# Side-chain replacements in a minibinder against an ECF-type sigma factor sensor

The target was the sensor of ECF-type sigma factor from Cytophagales, possibly a single domain of it.

Target sequence: MKTILLLFSIICITTTINAQNEAEIVMDMFELEKKAAIAEFMGLTEGRATHFWEIYNDYESKRKKISKERIDLINEYATNYSSLTDEKIDKMVNDMISIQKEEIALRVKYYKKIKKELGGTVAGKFFQAEDVINTMVKASIYDDLPLLPEKN

Starting binder sequence: SKENEELLERLYSLRRRLIEVYEEVRRTGSEEAKKEFKRLYKQEDETFNKLAKRGVQVPIYPEFY

Here is the predicted structure of the unmutated complex.
């Protein structure tokens, strides 16, 4: 855990989402570093490693789509910041809630799958690492989110 | 095994190169650097998956991280 936190903290400090046309490259690098951190933390070998990575790669493919939805929503909000209405704000909030529900459901599904197929320790480590890393990623993404103004 | 060691060496070489190209993308915004990054990213993913399929543990601390 200390190794994941230390490495990921360094990466998060140096990695930001700056321009739309660079966002995919920034996210790819972030995902590479996450994969490296997970591999170190899990410390699996032989058949257990092979099986875990089959499951994890499938999970990560779906999680990346949810991450893109979150980034797209934040960009939409930032783009329309000066023209927000009560209806647009309500839609943004509900869309963010929906994304959070989808993210949690995905993590629960794959936690249960890993637990069944590889045991509770592997599943617990997966859940803990994903929870820590994704929390840090969300904090970094939200750093660019404009706060709602006071309504006149 | 020798093949595992060769795959690990390739993986770390790709990761080092990816960091260099990433920094070039961030510094310059070059479309050519972006294409090179995507090419290397695909190769790293393929190499990692070969190692995972062989059950090889991949530590985070190569000399270059």
């Amino acid at each position: 855990m200390k190794t994941i936190l230390l490495l990921f903290s360094i990466i998060c400090i140096t990695t930001t989402i700056n321009a739309q046309n660079e966002a995919e490259i920034v996210m790819d690098m972030f995902e590479l570093e996450k994969k490296a951190a997970i591999a170190e933390f899990m410390g699996l070998t032989e058949g257990r490693a092979t099986h875990f990575w089959e499951i994890y790669n499938d999970y990560e493919s779906k999680r990346k789509k949810i991450s893109k939805e979150r980034i797209d929503l934040i960009n939409e909000y930032a783009t329309n910041y000066s023209s927000l209405t009560d209806e647009k704000i309500d839609k943004m909030v509900n869309d963010m809630i929906s994304i959070q529900k989808e993210e949690i459901a995905l993590r629960v599904k794959y936690y249960k799958k890993i637990k069944k197929e590889l045991g509770g320790t592997v599943a617990g480590k997966f859940f803990q690492a994903e929870d820590v890393i994704n929390t840090m990623v969300k904090a970094s993404i939200y750093d660019d989110l404009p706060l709602l103004p006071e309504k006149n | 095994s020798k093949e595992n060691e060769e795959l690990l060496e390739r993986l770390y070489s790709l990761r080092r190169r990816l960091i260099e190209v990433y920094e070039e993308v961030r510094r310059t915004g070059s479309e050519e650097a972006k294409k090179e990054f995507k090419r290397l990213y695909k190769q790293e993913d393929e190499t990692f998956n070969k190692l995972a399929k062989r059950g090889v543990q991949v530590p985070i601390y190569p000399e270059f991280y």

Every structure and outcome below reflects a computed prediction of the interface, not a laboratory measurement.

## Round 1

The starting binder, the first parent, received R26->N, E44->R and Q57->M. R26 had formed a salt bridge with target E22, E44 had contacted target L32 and K35, and Q57 had touched target G43. The modelled interaction became much weaker. No reliable binding arrangement emerged, so the cost of removing two salt-bridging residues could only be suspected.

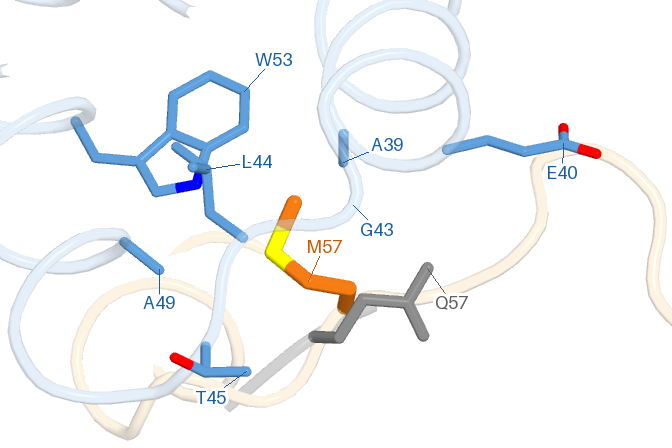
Binder Q57->M, with the old side chain gray, the new one orange, and target residues including A39, G43 and T45 blue. Throughout, dashed lines are the polar contacts of just the one model drawn; a bond that most other predictions lack is treated as absent in the text.

## Round 2

R26->M removed the first helix's salt bridge to target E22, while E63->L and F64->M changed loop residues with no stable contacts. The modelled interaction grew stronger, and this design became the parent. M26 lay against target E22 and V26, and L63 reached target S9. Added nonpolar contact may have helped, although no replacement was tested alone.

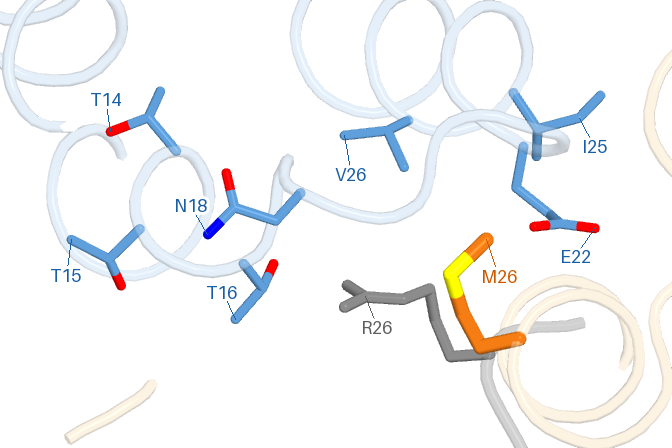
Binder R26->M beside target E22, I25 and V26.

## Round 3

The binder's loop took Q57->P, I60->L and Y61->E. Q57 had grazed target A39 and G43, I60 had touched target E40, and Y61 had covered target M29, L32, E33 and A36. A weaker modelled interaction resulted. P57 met target T45 and L60 met target A36, A37 and E40, but E61 only brushed E40. The new contacts apparently did not offset the disturbance to the loop.

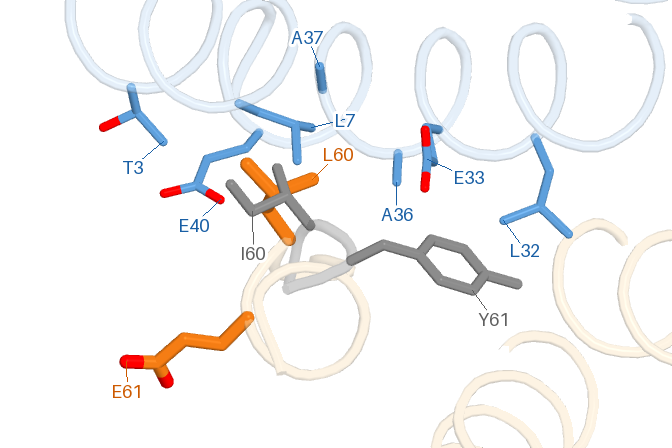
Binder I60->L and Y61->E near target E33, A36, A37 and E40.

## Round 4

L18->F, F48->M and K53->Y altered both helices. L18 had grazed target L32, F48 had rested on target K35, A36, A39 and W53, and K53 had held target T50. The modelled interaction weakened. F18 and Y53 broadened their contacts, but M48 no longer reached target A39 or W53, suggesting that this patch suited an aromatic ring.

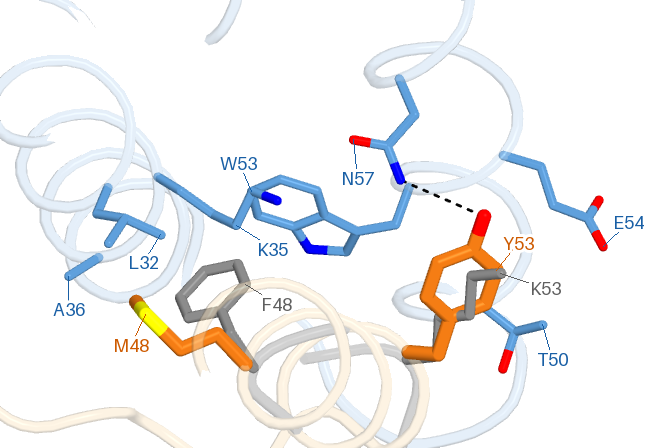
Binder K53->Y and F48->M with target K35, T50, W53 and N57.

## Round 5

The replacements were F37->Y, G55->S and L63->F. On the target, F37 had contacted I25, D28 and M29, G55 had skimmed L44 to E46, and L63 had touched S9. The modelled interaction was far weaker. All three new residues made hydrogen bonds, but binder V25, K34 and K38 lost contacts with target I25, E22 and E24, which perhaps outweighed the gains.

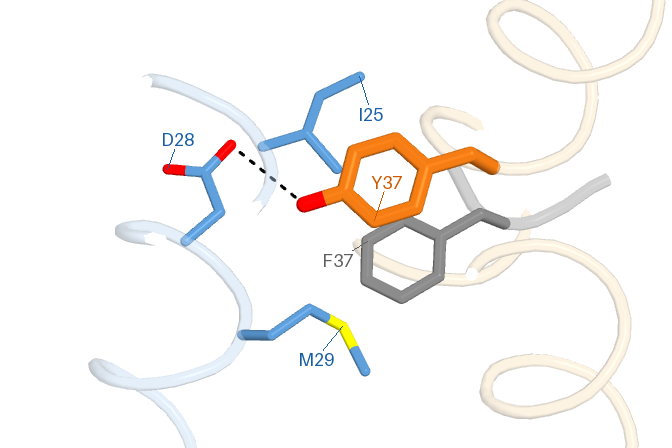
Binder F37->Y against target I25, D28 and M29.

## Round 6

Y41->I, G55->H and Y61->K came together. Y41 had lain on target D28 and L32, G55 near target E46, and Y61 across the target helix from M29 to A36. This greatly weakened the modelled interaction. H55 hydrogen-bonded to target E46 and T50, I41 lost target L32, and K61 found no lasting partner. Reduced reach at 41 or bulk at 55 may have been responsible.

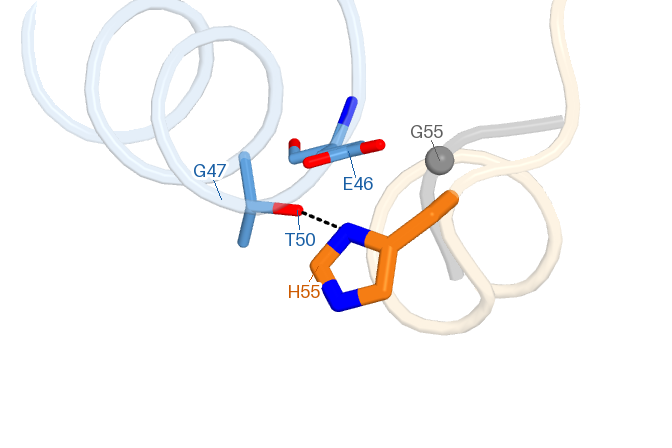
Binder G55->H near target E46, G47 and T50, with the parent superimposed on the new pose.

## Round 7

This round combined K34->H, F37->I, K38->S and Y61->V. The lysines had formed salt bridges with target E22, E24 and D28, and both aromatic residues had touched target M29. The modelled interaction became much weaker, with no dependable placement of the binder. Removing positive charge opposite an acidic stretch was one plausible cause.

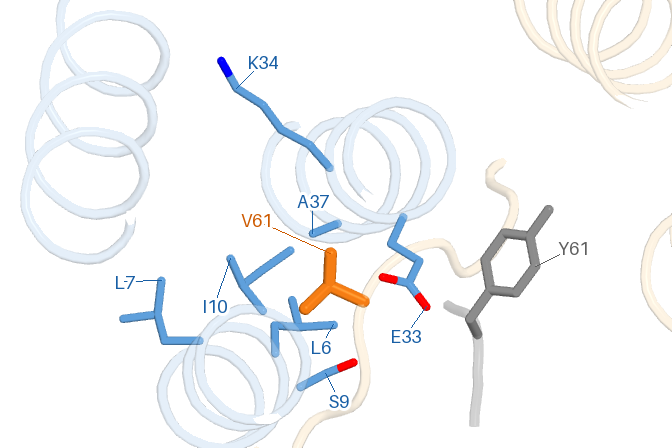
Binder Y61->V, overlaid on the parent's pose, near target L6, I10 and E33.

## Round 8

The second helix received F37->Q, K38->F, F48->L and K53->R. F37 and K38 had engaged target I25 and D28, F48 the patch around target W53, and K53 target T50. A far weaker modelled interaction followed. New contacts could not be assigned, but losing both original phenylalanines probably removed important hydrophobic support.

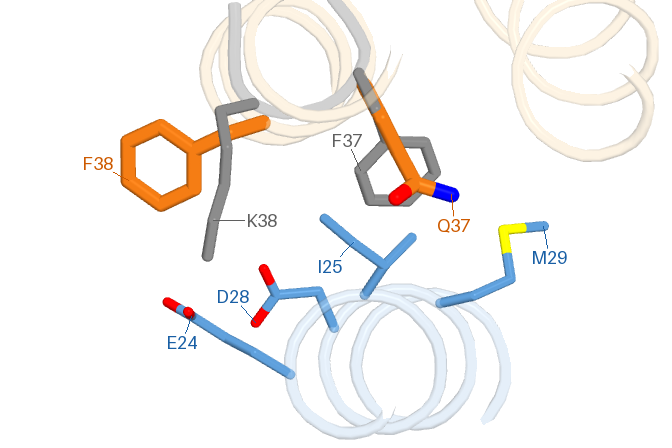
Binder K38->F and F37->Q, overlaid on the parent's pose, with target E24, I25, D28 and M29.

## Round 9

R39->E and T47->I changed binder positions without stable contacts, alongside V58->I and Y61->E. V58 had grazed target A36 and E40, while Y61 had covered target M29, L32, E33 and A36. The modelled interaction strengthened, and all four replacements were carried forward. Of the new residues, only I58 touched the target, lightly at E40, although binder Q57 gained a hydrogen bond to the target L44 backbone. The contacts did not readily explain the gain, but Y61 was evidently dispensable here.

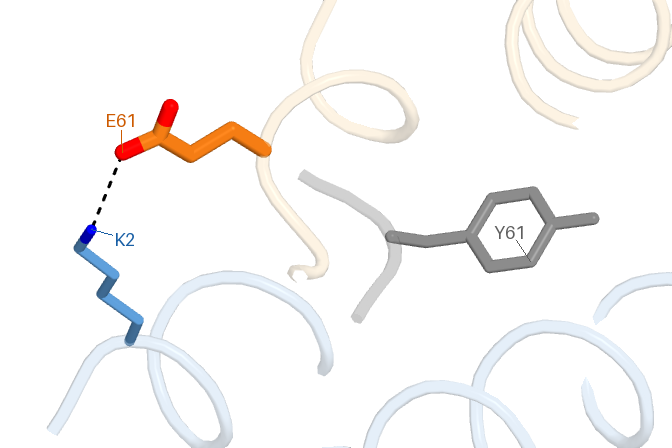
Binder Y61->E and target K2, with the parent superimposed on the new pose.

## Round 10

Next came L18->A, Y41->H and G55->A. L18 had grazed target L32, Y41 had contacted target D28, E31 and L32, and G55 had skimmed the target loop around T45. The modelled interaction got stronger, making this the new parent. H41 kept a hydrogen bond to target E31 and added one to the D28 backbone, while A55 settled against target T45 and E46. A18 made no stable contact, but binder R15 now engaged target M29 and formed a salt bridge with E33. Smaller side chains at 18 and 41 may have let the helices sit closer to the target.

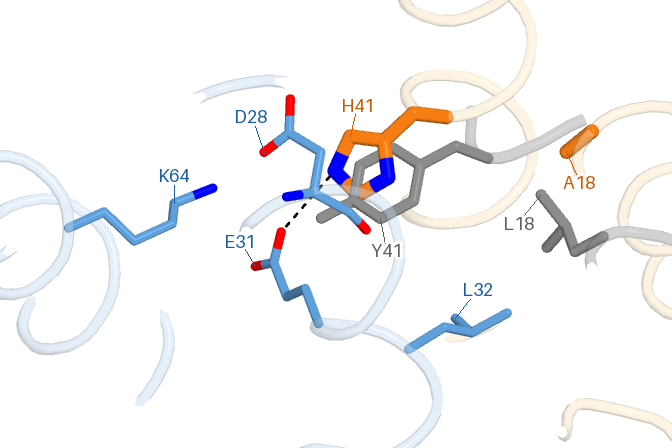
Binder Y41->H and L18->A beside target D28, E31 and L32.

## Round 11

L11->F, F37->Y and R54->T were applied. L11 and R54 had lightly touched target L32 and E46, respectively, and F37 had lain on target I25, D28 and M29. The modelled interaction came out weaker. Y37 added a hydrogen bond to the target M29 backbone, but binder R15 lost its hold on that residue, possibly an unfavorable exchange.

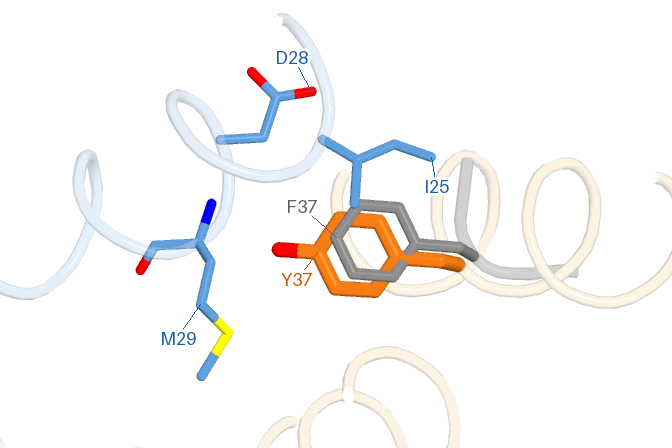
Binder F37->Y with target I25, D28 and M29.

## Round 12

The parent received L11->I, V25->T, A52->P and R54->A. A52 had rested on target W53, and the others had only brushed target L32, I25 and E46. The modelled interaction weakened sharply, leaving the complex uncertain. Proline, which lacks a backbone amide hydrogen, may have distorted the end of the second helix.

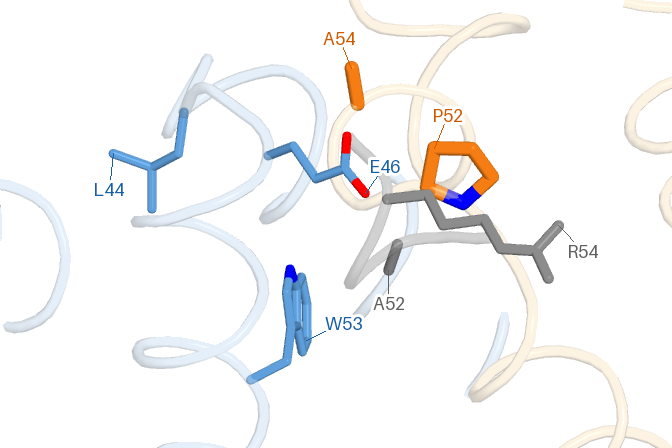
Binder A52->P and R54->A, overlaid on the parent's pose, near target L44, E46 and W53.

## Round 13

A52->M, K53->Y, R54->Q and I60->F were tested together. The first three positions had contacted target W53, T50 and, faintly, E46, while I60 had sat on target A36 and A37. The result was a much weaker modelled interaction. No trustworthy arrangement was found, so crowding at 52 or 60 remained a conjecture.

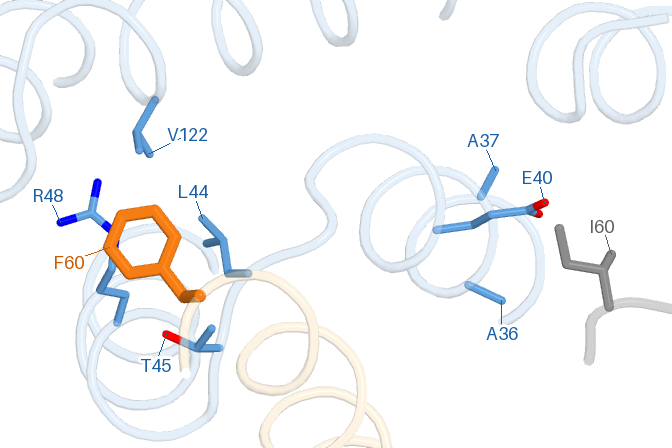
Binder I60->F, overlaid on the parent's pose, near target A36, A37 and E40.

## Round 14

This variant carried Y22->F, H41->K, I60->M and M64->K. On the target, Y22 had contacted I25, V26 and M29; H41, D28 and E31; I60, A36 and A37; and M64, E33. Its modelled interaction was far weaker. K41 formed a salt bridge with target E31 but lacked the hydrogen bond to the D28 backbone. K64 disengaged, and binder R15 left target M29. These losses likely outweighed the new charge pair.

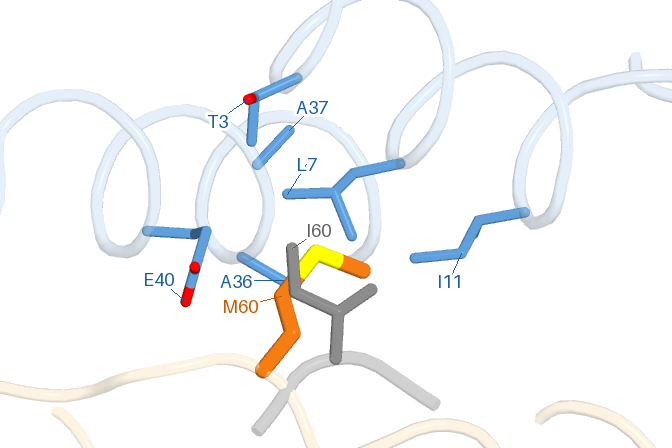
Binder I60->M among target L7, A36, A37 and E40.

## Round 15

The replacements were Y22->F, K38->D, K53->A and L63->Y. Y22 and K38 had both touched target I25, K53 target T50 and W53, and L63 target L32. The modelled interaction became weaker. F22 kept its contacts, and A53 retained the backbone hydrogen bonds to target T50 but lost W53. D38 sat close to target D28, suggesting charge repulsion.

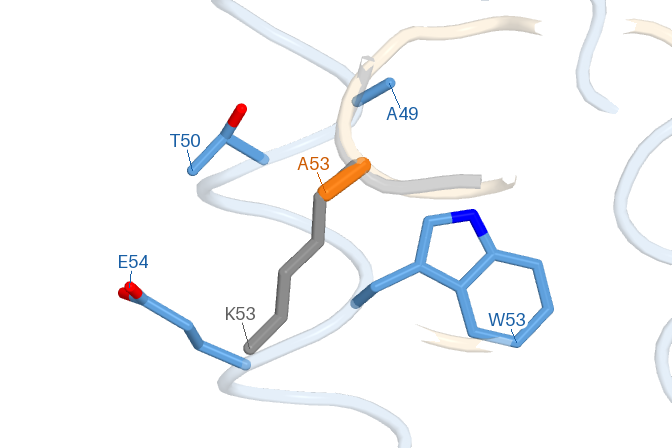
Binder K53->A beside target A49, T50, W53 and E54.

## Round 16

F37->Y and H41->M accompanied the reversion A55->G. F37 had covered target I25, D28 and M29, H41 had hydrogen-bonded to target D28 and E31, and A55 had met target T45 and E46. Together they made the modelled interaction much weaker. Y37 bonded to the target backbone, but M41 lacked histidine's hydrogen bonds and G55 made only glancing contact, plausibly undoing gains from round 10.

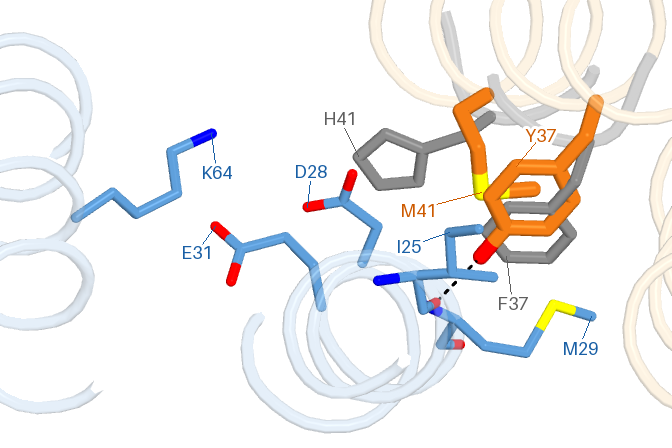
Binder F37->Y and H41->M with target I25, D28, M29 and E31.

## Round 17

E44->R, D45->Q and I60->P followed. E44 had lain on target L32, D45 had paired with target K35 while close to target E31, and I60 had covered target A36 and A37. The modelled interaction weakened greatly. R44 paired with target E33 and Q45 hydrogen-bonded to target E31, but P60 had no stable contact. Losing the loop contact and the salt bridge to target K35 may have dominated.

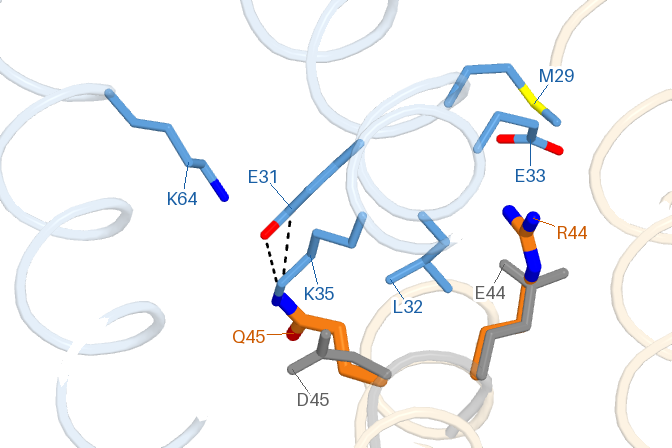
Binder D45->Q and E44->R near target E31, L32, E33 and K35.

## Round 18

The binder took I19->R, E44->R, F48->W and I60->T. On the target, I19 had touched M29; E44, L32; F48, the patch around W53; and I60, A36 and A37. A much weaker modelled interaction emerged. W48 added target A39, but T60 lost target A37 and binder R15 released target M29. The new arginines near R15 may have disturbed it.

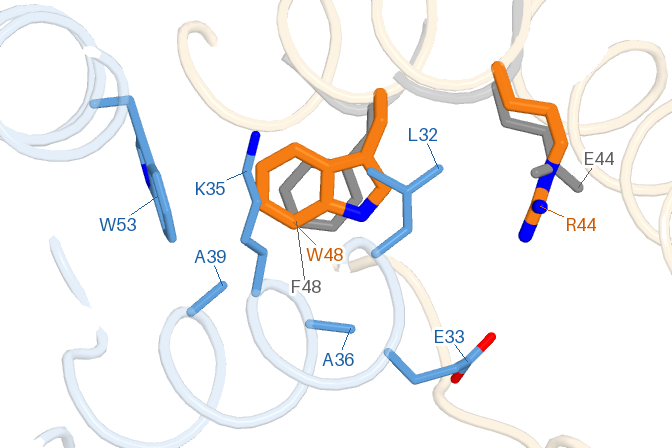
Binder F48->W and E44->R against target L32, K35, A39 and W53.

## Round 19

L11->I, F37->M, H41->N and A52->V were combined. L11 had grazed target L32, F37 and H41 had shared target D28, and A52 had touched target W53. The modelled interaction was much weaker, and the binder could not be placed reliably. Removing two neighboring rings from the second helix was a possible cause.

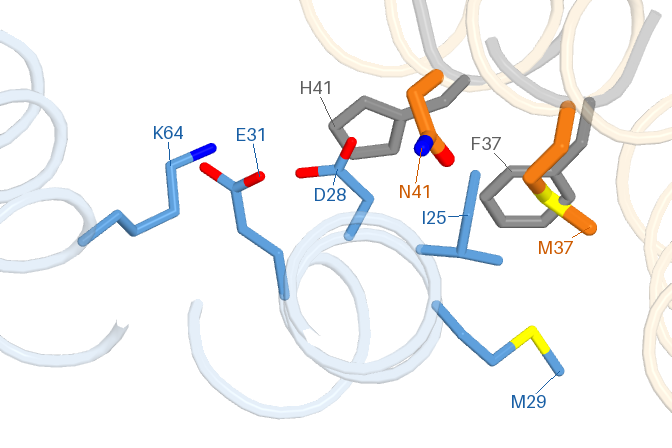
Binder H41->N and F37->M, overlaid on the parent's pose, with target I25, D28, M29 and E31.

## What the predictions favored

The round 10 design was the best overall, combining the replacements of rounds 2, 9 and 10. Its modelled interaction was far stronger than that of the starting binder, and its interface was predicted with confidence.

Final binder sequence: SKENEELLERLYSLRRRAIEVYEEVMRTGSEEAKKEFKELHKQEDEIFNKLAKRAVQIPIEPLMY

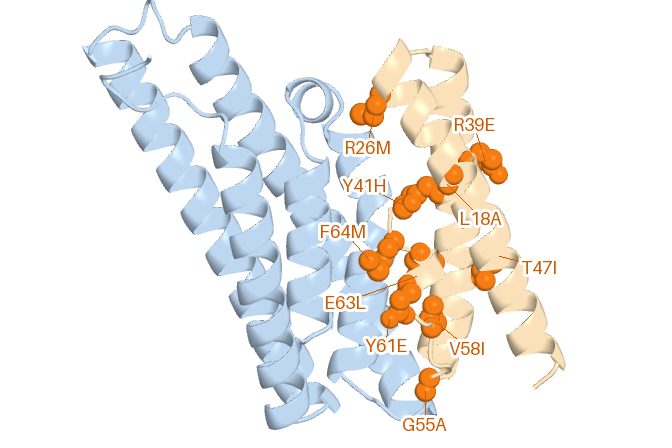
The final complex, with the target pale blue, the binder pale orange and side chains differing from the start as orange spheres.

Because replacements always came in groups, preferences at single positions remained inferences. The predictions favored hydrophobic cover for target I25, V26 and M29, supplied by binder I19, Y22, M26 and F37, and a second patch where binder F48 and a small A52 met target W53. Between them, they favored well-placed polar side chains: binder R15 at target M29 and E33, H41 at target D28 and E31, and D45 and N49 at target K35. Farther along, the binder backbone at 53 held target T50, alanine at 55 suited target T45 and E46, and isoleucine at 60 suited target A36 and A37.

Every variant that replaced binder F37, F48, A52, I60 or the newly introduced H41 had a weaker modelled interaction, as did those with arginine at 44 or an acid at 38. Extra hydrogen bonds or larger rings often failed to compensate for contacts lost elsewhere, so the predictions favored changes that left both hydrophobic patches and the hold of binder R15 on target M29 intact.